Scientist: The target is a putative bacterial signal-transduction protein containing cAMP-binding and CBS domains, and our sequence may cover just one domain.

The target sequence is: MKVRDVMTNRVDWVAPNASVVEIAKLMKSNDVGSIPVCEDMKVEGIITDRDIVLKVVAAGKTIESCIAKDIMNSNLVTVTPDQDVHEAADLMSQYQIRRLPVVDQGKMIGIVALGDLAVERIHVNEAGDALSDISQGAHH

The starting design, a 94-residue minibinder, is: SAEDIRKREYSVARLNTAQQRVRRLTGNEEIDAEHEALIEALDAEKTVAEMQKLLADIKKFMASAKAKVKDEGIKAKVMKILQKAHDDIKKTLQ

In silico complex, binder last:
């Protein structure tokens, strides 16, 4: 089973100059803990709700003046659509992340979430190791 | 084929990116619903030949969206976004 078979191909993202408020609103409206930062379909970084808490709120920064570029994690973890879903599960476990951008030829074409793998685990056994790690506390 | 799948995925992603930008600029539910229908038609396992026919549907959508946007500044931005998406999809289908 390939990443393309389980990915969501409609991804909400923000531009590098998006405000923290815009990012938080998008997290709330889509019920997600992370948002990709993109320019012309290229993934430039990822921002988590934890990043906002630690890099803006805990750092005492003015929420209104912070933008995505300032707080994003530029050390990207991504997958390709042709990778096996177990590779995506291993990356989620290794980096303790729940969502991976799917990149093809430098362009983000989708996102694969831990929940997508959990649905396939109900139908296939291959996702069991990722869920086992999550239930043992290796998760977000 | 694998090439057809890749071209479809790119074309869907390009239209989805355009949809988010147009939705943010207009907030117009009719435009967004027409845009969504276009994405769904493209996502339905089309061949390259069928996707080339959808280029005419994209042009028709552009005309419909133009008629529905009153603000000339927003209209210009919307048309630029949609024209770029159309041209990028056309290029990948060649």
């Amino acid at each position: 089973m390939k990443v393309r078979d389980v990915m969501t191909n409609r991804v909400d993202w923000v531009a590098p100059n998006a405000s923290v408020v815009e990012i938080a609103k998008l997290m709330k409206s889509n019920d997600v803990g992370s948002i990709p930062v993109c320019e012309d379909m290229k993934v430039e970084g990822i921002i988590t709700d934890r990043d906002i808490v630690l890099k803006v709120v805990a750092a005492g920064k003015t929420i209104e003046s912070c933008i995505a570029k300032d707080i994003m994690n530029s050390n990207l973890v991504t997958v390709t659509p042709d990778q096996d879903v177990h590779e995506a599960a291993d990356l989620m476990s290794q980096y303790q992340i729940r969502r991976l951008p799917v990149v093809d030829q430098g362009k983000m074409i989708g996102i694969v979430a831990l929940g997508d793998l959990a649905v396939e685990r109900i139908h296939v056994n291959e996702a069991g190791d990722a869920l086992s790690d999550i239930s043992q506390g290796a998760h977000h | 084929s694998a090439e057809d799948i890749r071209k479809r995925e790119y074309s869907v992603a390009r239209l989805n990116t355009a949809q988010q930008r147009v939705r943010r600029l207009t907030g117009n539910e009719e435009i967004d619903a027409e845009h969504e229908a276009l994405i769904e038609a493209l996502d339905a396992e089309k061949t390259v030949a069928e996707m080339q026919k959808l280029l005419a549907d994209i042009k028709k959508f552009m005309a419909s969206a133009k008629a529905k946007v009153k603000d000339e500044g927003i209209k210009a931005k919307v048309m630029k976004i949609l024209q770029k998406a159309h041209d990028d999809i056309k290029k990948t289908l060649q």

Where does it sit?

Colleague: On a site made largely of loops, including target N9 to W13, D40 and M41, with R4 from a helix and I109 from a strand. Binder helix 1 supplies most of the interface, while helix 2 meets target N9 and R10. All structures and binding effects here are computed predictions, not laboratory measurements.

Scientist: Call the best design so far the parent. What does E36Y, in helix 2, do?

Colleague: Predicted affinity falls. Binder E36 forms a salt bridge with target R10, which a neutral tyrosine cannot replace. That is a likely cause, although the variant cannot be placed reliably on the target. The parent stays.

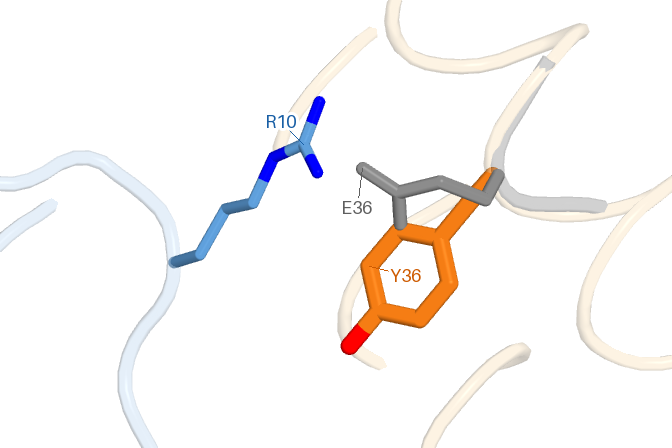
E36Y overlaid on the parent's pose near target R10, with the old side chain in gray, the new in orange and target residues in blue. Here and below, any dashes link polar atoms that lie close in one sampled model; some don't hold up in repeat predictions, and the text doesn't count them.

Scientist: What about N16R+R24T+A49E?

Colleague: Predicted affinity falls sharply. In the parent's helix 1, N16 rests against target R10 and R24 hydrogen-bonds to the backbone of target W13; A49, in helix 3, has no lasting contact. Threonine is probably too short for that bond, but with no dependable pose and several edits, blame is unclear.

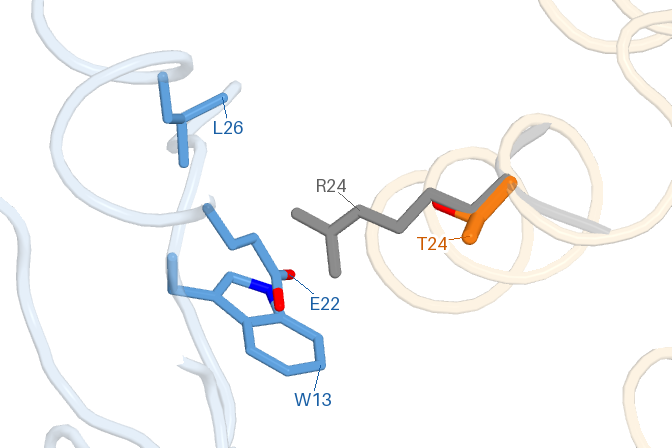
R24T overlaid on the parent's pose, with target W13, E22 and L26.

Scientist: And Y10F+N16R, both in helix 1?

Colleague: Here too predicted affinity falls steeply, and the placement is uncertain. Binder Y10 lies against target M41, and phenylalanine removes only its hydroxyl. N16R puts a positive charge near target R10, which might be unfavorable in this setting, but neither edit is isolated.

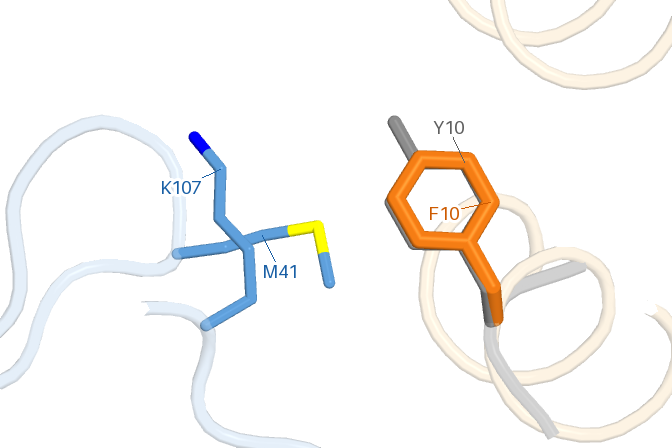
Y10F overlaid on the parent's pose, with target M41 and K107.

Scientist: How does N16R+K80E fare?

Colleague: There is a large fall in predicted affinity, without a trustworthy pose. Binder K80, in helix 4, makes no steady contact, whereas N16 touches target R10. Suspicion rests on N16R, shared by these three variants, yet it always comes with other edits.

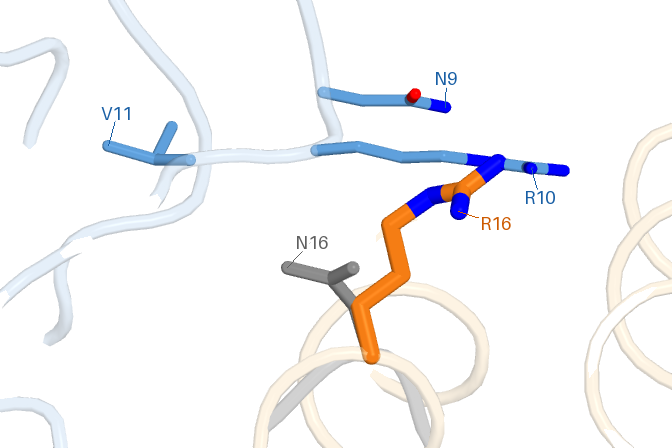
N16R overlaid on the parent's pose, with target N9, R10 and V11.

Scientist: What happens with Y10L alone?

Colleague: Predicted affinity rises, and this variant becomes the parent. Where tyrosine meets target M41, leucine settles against target K107 on a strand, perhaps suiting the lysine's hydrocarbon stem. The gain comes despite losing the salt bridge from binder R14 to target D40.

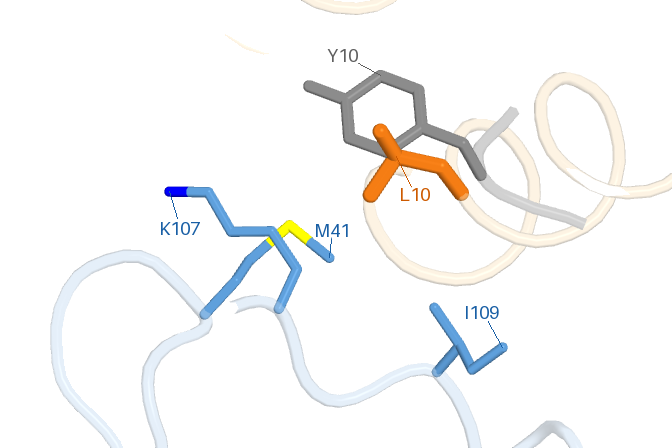
Y10L with target M41, K107 and I109.

Scientist: From that parent, what does R6M+E9H+E40D give?

Colleague: Predicted affinity falls a long way. In the parent, R6 grazes target R4 and D104, E9 pairs with target R4 and lies against M7 and I109, and E40 pairs with target R10. Histidine gives up the negative charge and aspartate shortens the reach, so both salt bridges may suffer, though the new contacts are unresolved.

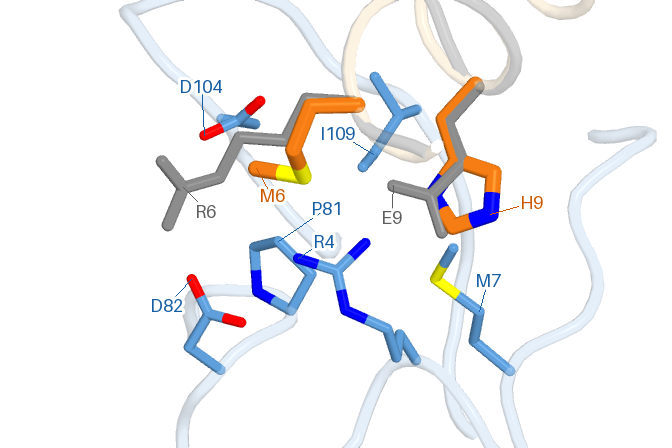
E9H and R6M overlaid on the parent's pose, with target R4, M7, D104 and I109.

Scientist: And R24Y+E40R?

Colleague: Predicted affinity falls heavily, with no clear binding position. The parent has salt bridges from R24 to target E22 and from E40 to target R10. One edit removes a charge and the other reverses one, plausibly spoiling both pairings.

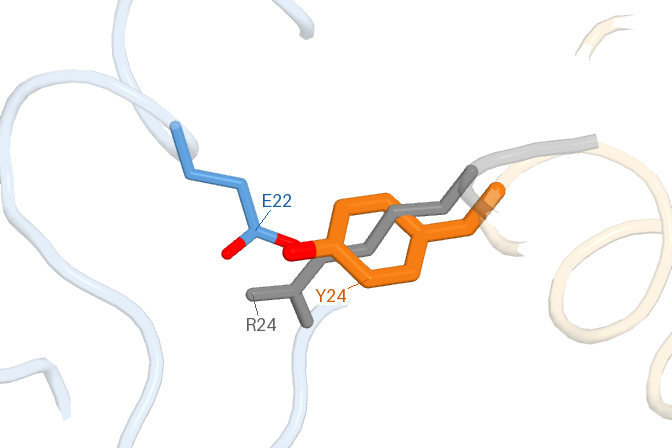
R24Y with target E22.

Scientist: What does Q20W do in helix 1?

Colleague: It brings a steep fall in predicted affinity. Binder Q20 hydrogen-bonds to the backbone of target V11 and W13 while resting against D12 and W13. Its slim amide can both donate and accept hydrogen bonds, which a bulky indole cannot. That may be why the variant finds no convincing fit.

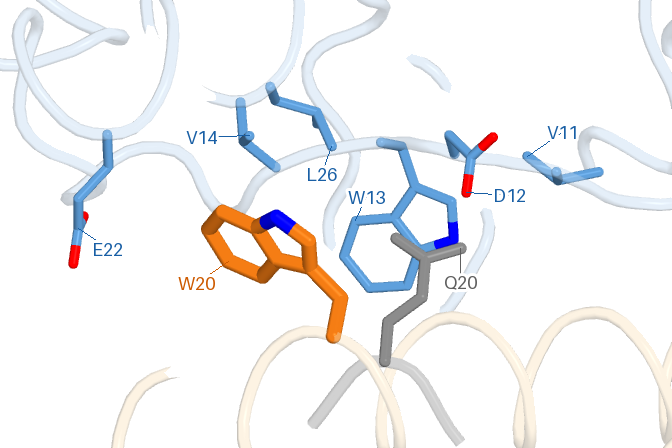
Q20W with target V11, D12, W13 and V14.

Scientist: How about T92I, in helix 4?

Colleague: Predicted affinity falls sharply, and the pose becomes unreliable. Binder T92 has no persistent contact with the target, so the contacts do not explain this result.

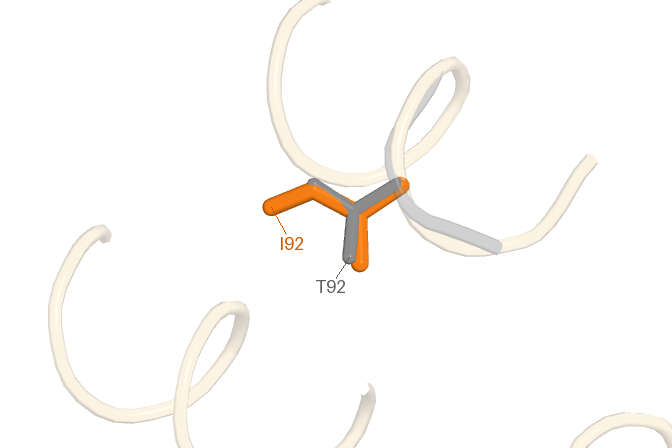
T92I overlaid on the parent's pose, with no target residue near enough to draw.

Scientist: What comes of E40D+D43A+K46D?

Colleague: Predicted affinity falls far below the parent's. In binder helix 2, E40 pairs with target R10 and D43 hydrogen-bonds to target N9; binder K46, in a loop, has no regular partner. Shortening one acid and removing the other could loosen the hold on that target loop, but there is no firm pose to confirm it.

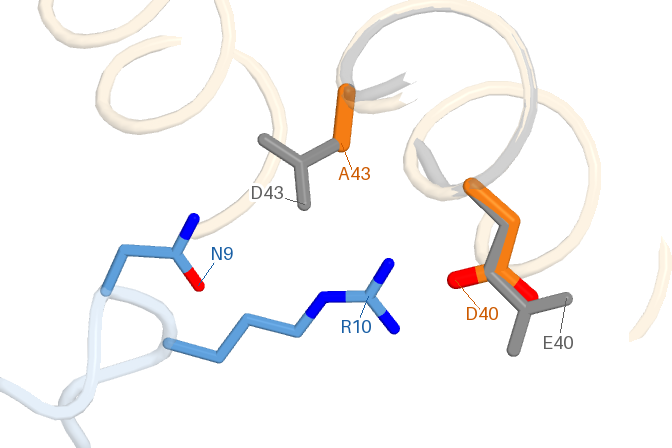
E40D and D43A overlaid on the parent's pose, with target N9 and R10.

Scientist: And Q20R?

Colleague: Predicted affinity falls greatly, leaving the placement in doubt. Arginine is polar, but it is longer than glutamine, charged, and only donates hydrogen bonds. Together with Q20W, this suggests that the backbone of target V11 and W13 prefers a compact amide.

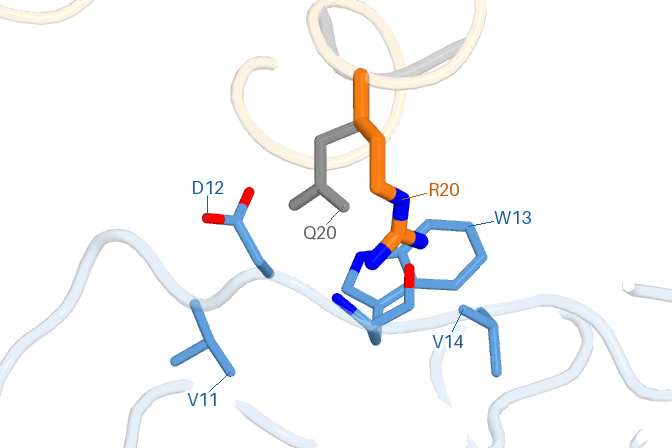
Q20R overlaid on the parent's pose, with target V11, D12, W13 and V14.

Scientist: What about E9F, in helix 1?

Colleague: The fall in predicted affinity is large. A phenyl ring might seem suited to target M7 and I109, which binder E9 touches, but it cannot keep the salt bridge to target R4. Lost charge or added bulk could be responsible; the variant's geometry is too uncertain to tell.

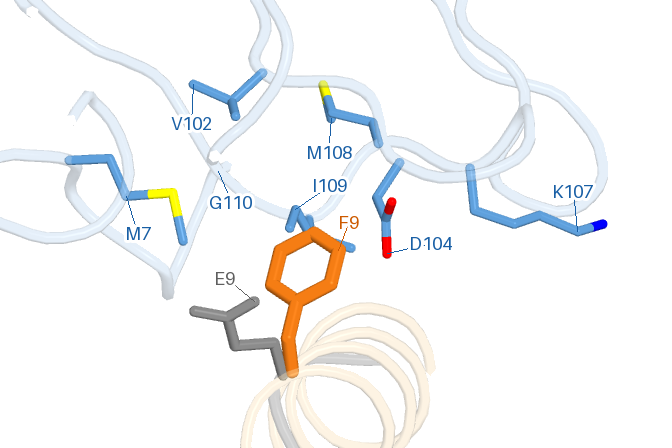
E9F overlaid on the parent's pose, with target M7, D104 and I109.

Scientist: How does L10F+T17F, also in helix 1, turn out?

Colleague: Predicted affinity rises sharply, and both edits carry forward. Binder T17 touches only target W13, whereas F17 reaches W13, C38, M41 and M108. Binder F10 keeps target K107 and adds M41, and binder D43 gains a salt bridge with target R10. The rings probably cover this hydrophobic patch more fully, though neither edit can take sole credit.

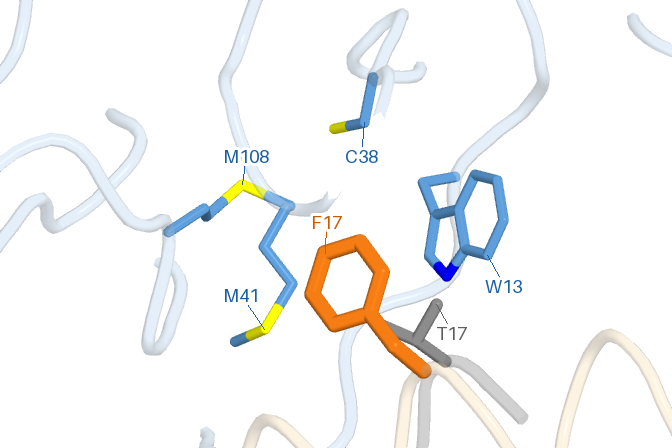
T17F with target W13, C38, M41 and M108.

Scientist: On this parent, what does E9Y+R24N+E36W do?

Colleague: Predicted affinity falls steeply, and no reliable pose emerges. Binder E9, R24 and E36 form salt bridges with target R4, E22 and R10 respectively, and R24 also bonds to the backbone of target W13. Losing those charges probably outweighs any relief of repulsion between binder E9 and target D104.

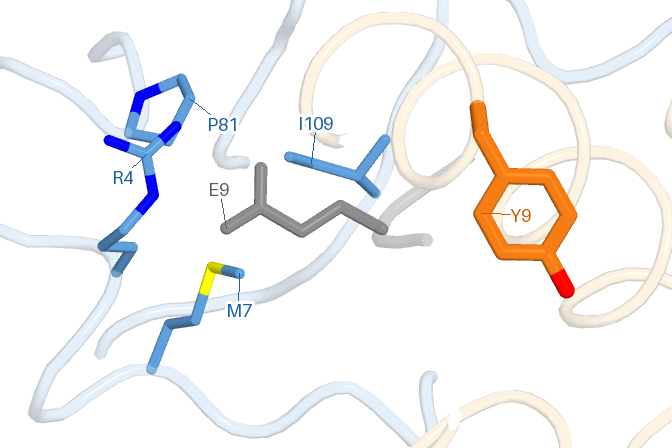
E9Y overlaid on the parent's pose, with target R4, M7, P81 and I109.

Scientist: And R6Y+R14I+Q20Y?

Colleague: Again predicted affinity falls a long way. In the parent, R6 pairs with target D104, R14 leans on target M41, and Q20 bonds to the backbone of target W13. The new contacts are unclear. The result fits the earlier sensitivity of binder Q20, but the other edits may contribute.

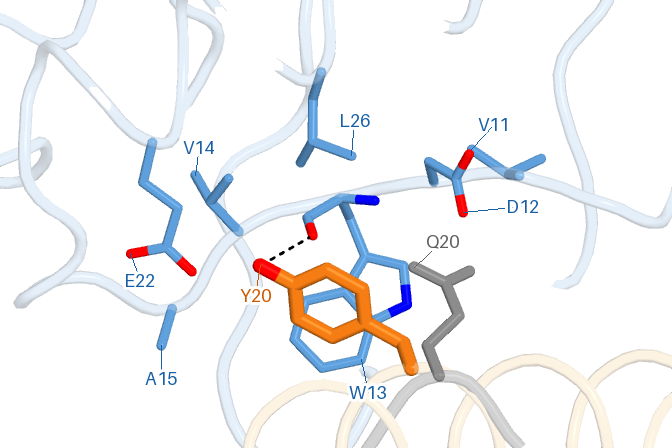
Q20Y with target V11, D12, W13 and V14.

Scientist: What does A41K, in helix 2, give?

Colleague: A rise in predicted affinity, so it joins the parent. Neither alanine nor lysine touches the target consistently here, which leaves the gain unexplained by contacts.

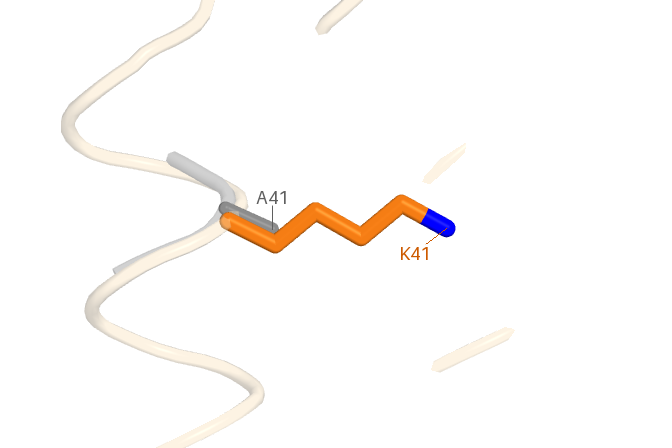
A41K, with no target residue near enough to draw.

Scientist: And A13K, in helix 1?

Colleague: Predicted affinity falls severely. The small methyl group of binder A13 sits against target I109. A long, charged lysine probably lacks room there, which would fit the variant having no well-defined placement.

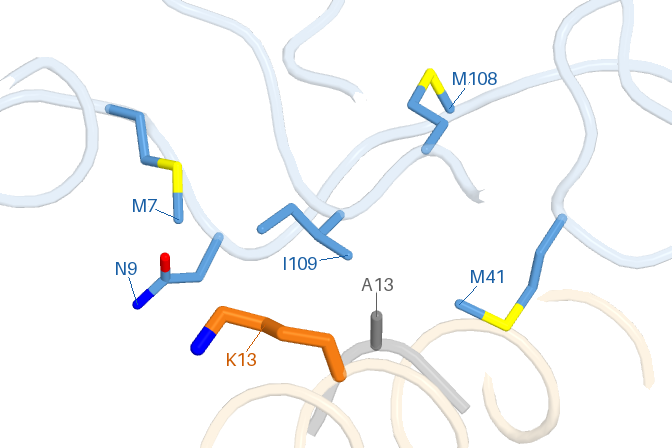
A13K with target M7, N9, M41, M108 and I109.

Scientist: How does F17Y compare?

Colleague: Predicted affinity holds about level, and the parent keeps F17. Tyrosine still meets target W13 and M41, but exchanges C38 and M108 for contact with target D40, including a hydrogen bond to its backbone. The polar gain may roughly offset the lost hydrophobic packing.

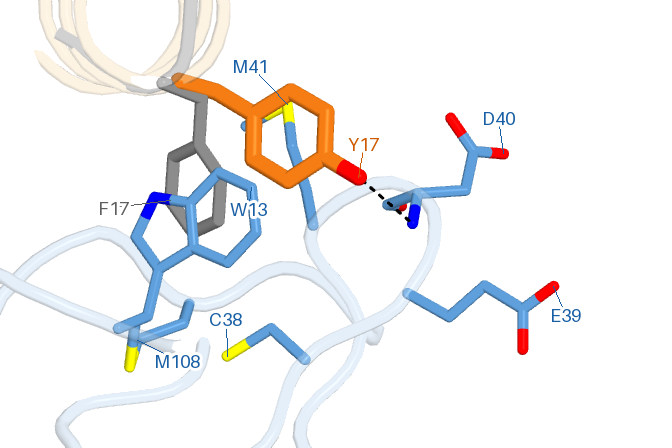
F17Y with target W13, C38, D40, M41 and M108.

Scientist: What about N16R+R21E+D88E?

Colleague: Predicted affinity rises, and all three edits are kept. Binder N16 touches target R10 and bonds to the backbone of V11; R16 stays against R10, despite their like charges, and instead touches and hydrogen-bonds to target N9. Binder position 21 rests on target W13 before and after. Binder E88, in helix 4, approaches the similarly charged target D40, where D88 has no steady contact. Target R10 also loses its packing with binder I39 and its salt bridge with binder D43.

These mixed changes do not clearly explain the gain. They do show that N16R, present in three large predicted falls, is tolerated with a different parent and different accompanying edits.

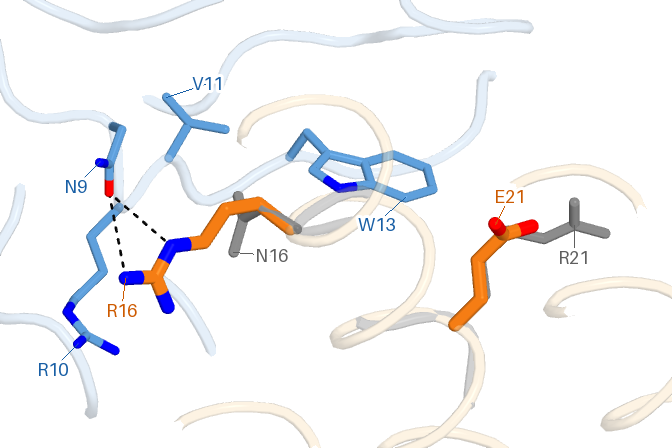
N16R and R21E with target N9, R10, V11 and W13.

Scientist: Which design is best overall?

Colleague: That variant, which carries Y10F+N16R+T17F+R21E+A41K+D88E relative to the start. Its predicted affinity is far higher than the starting design's, and its interface is modelled with confidence.

Its sequence is: SAEDIRKREFSVARLRFAQQEVRRLTGNEEIDAEHEALIEKLDAEKTVAEMQKLLADIKKFMASAKAKVKDEGIKAKVMKILQKAHDEIKKTLQ

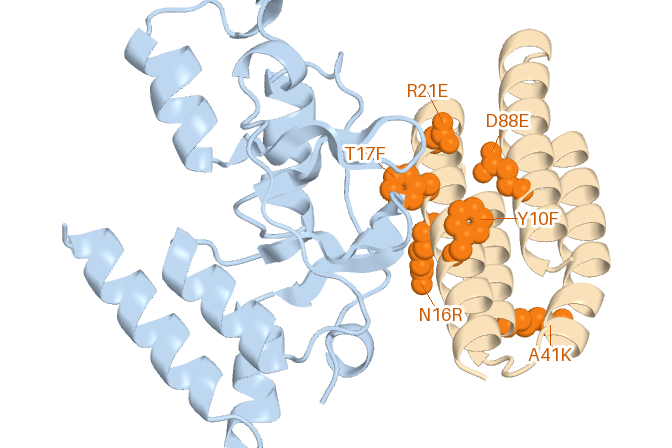
The whole final complex, with the target in pale blue, the binder in pale orange and side chains that differ from the start as orange spheres.

Scientist: So what does this target want from a binder?

Colleague: The predictions favor an interface carried by helix 1, with a hydrophobic center. That means an aromatic ring at binder position 17 against target W13 and M41, phenylalanine and tyrosine doing about equally well; leucine or phenylalanine at 10 beside target K107; and a small alanine at 13 against target I109.

Around that center, they favor glutamine at binder 20 and arginine at 24 for hydrogen bonds to the target's V11 to W13 stretch, glutamates at 9 and 36 for target R4 and R10, and aspartate at 43 for target N9. Arginine at 16 can also reach target N9, but seems to depend on context. The evidence for binder positions 16, 24 and 43 comes only from combined edits.

They disfavor aromatic replacements for those glutamates, larger side chains at 20, lysine at 13, and combinations that shorten or reverse the acid at binder 40. Positions without steady target contacts also deserve care, since T92I and A41K move predicted affinity in opposite directions.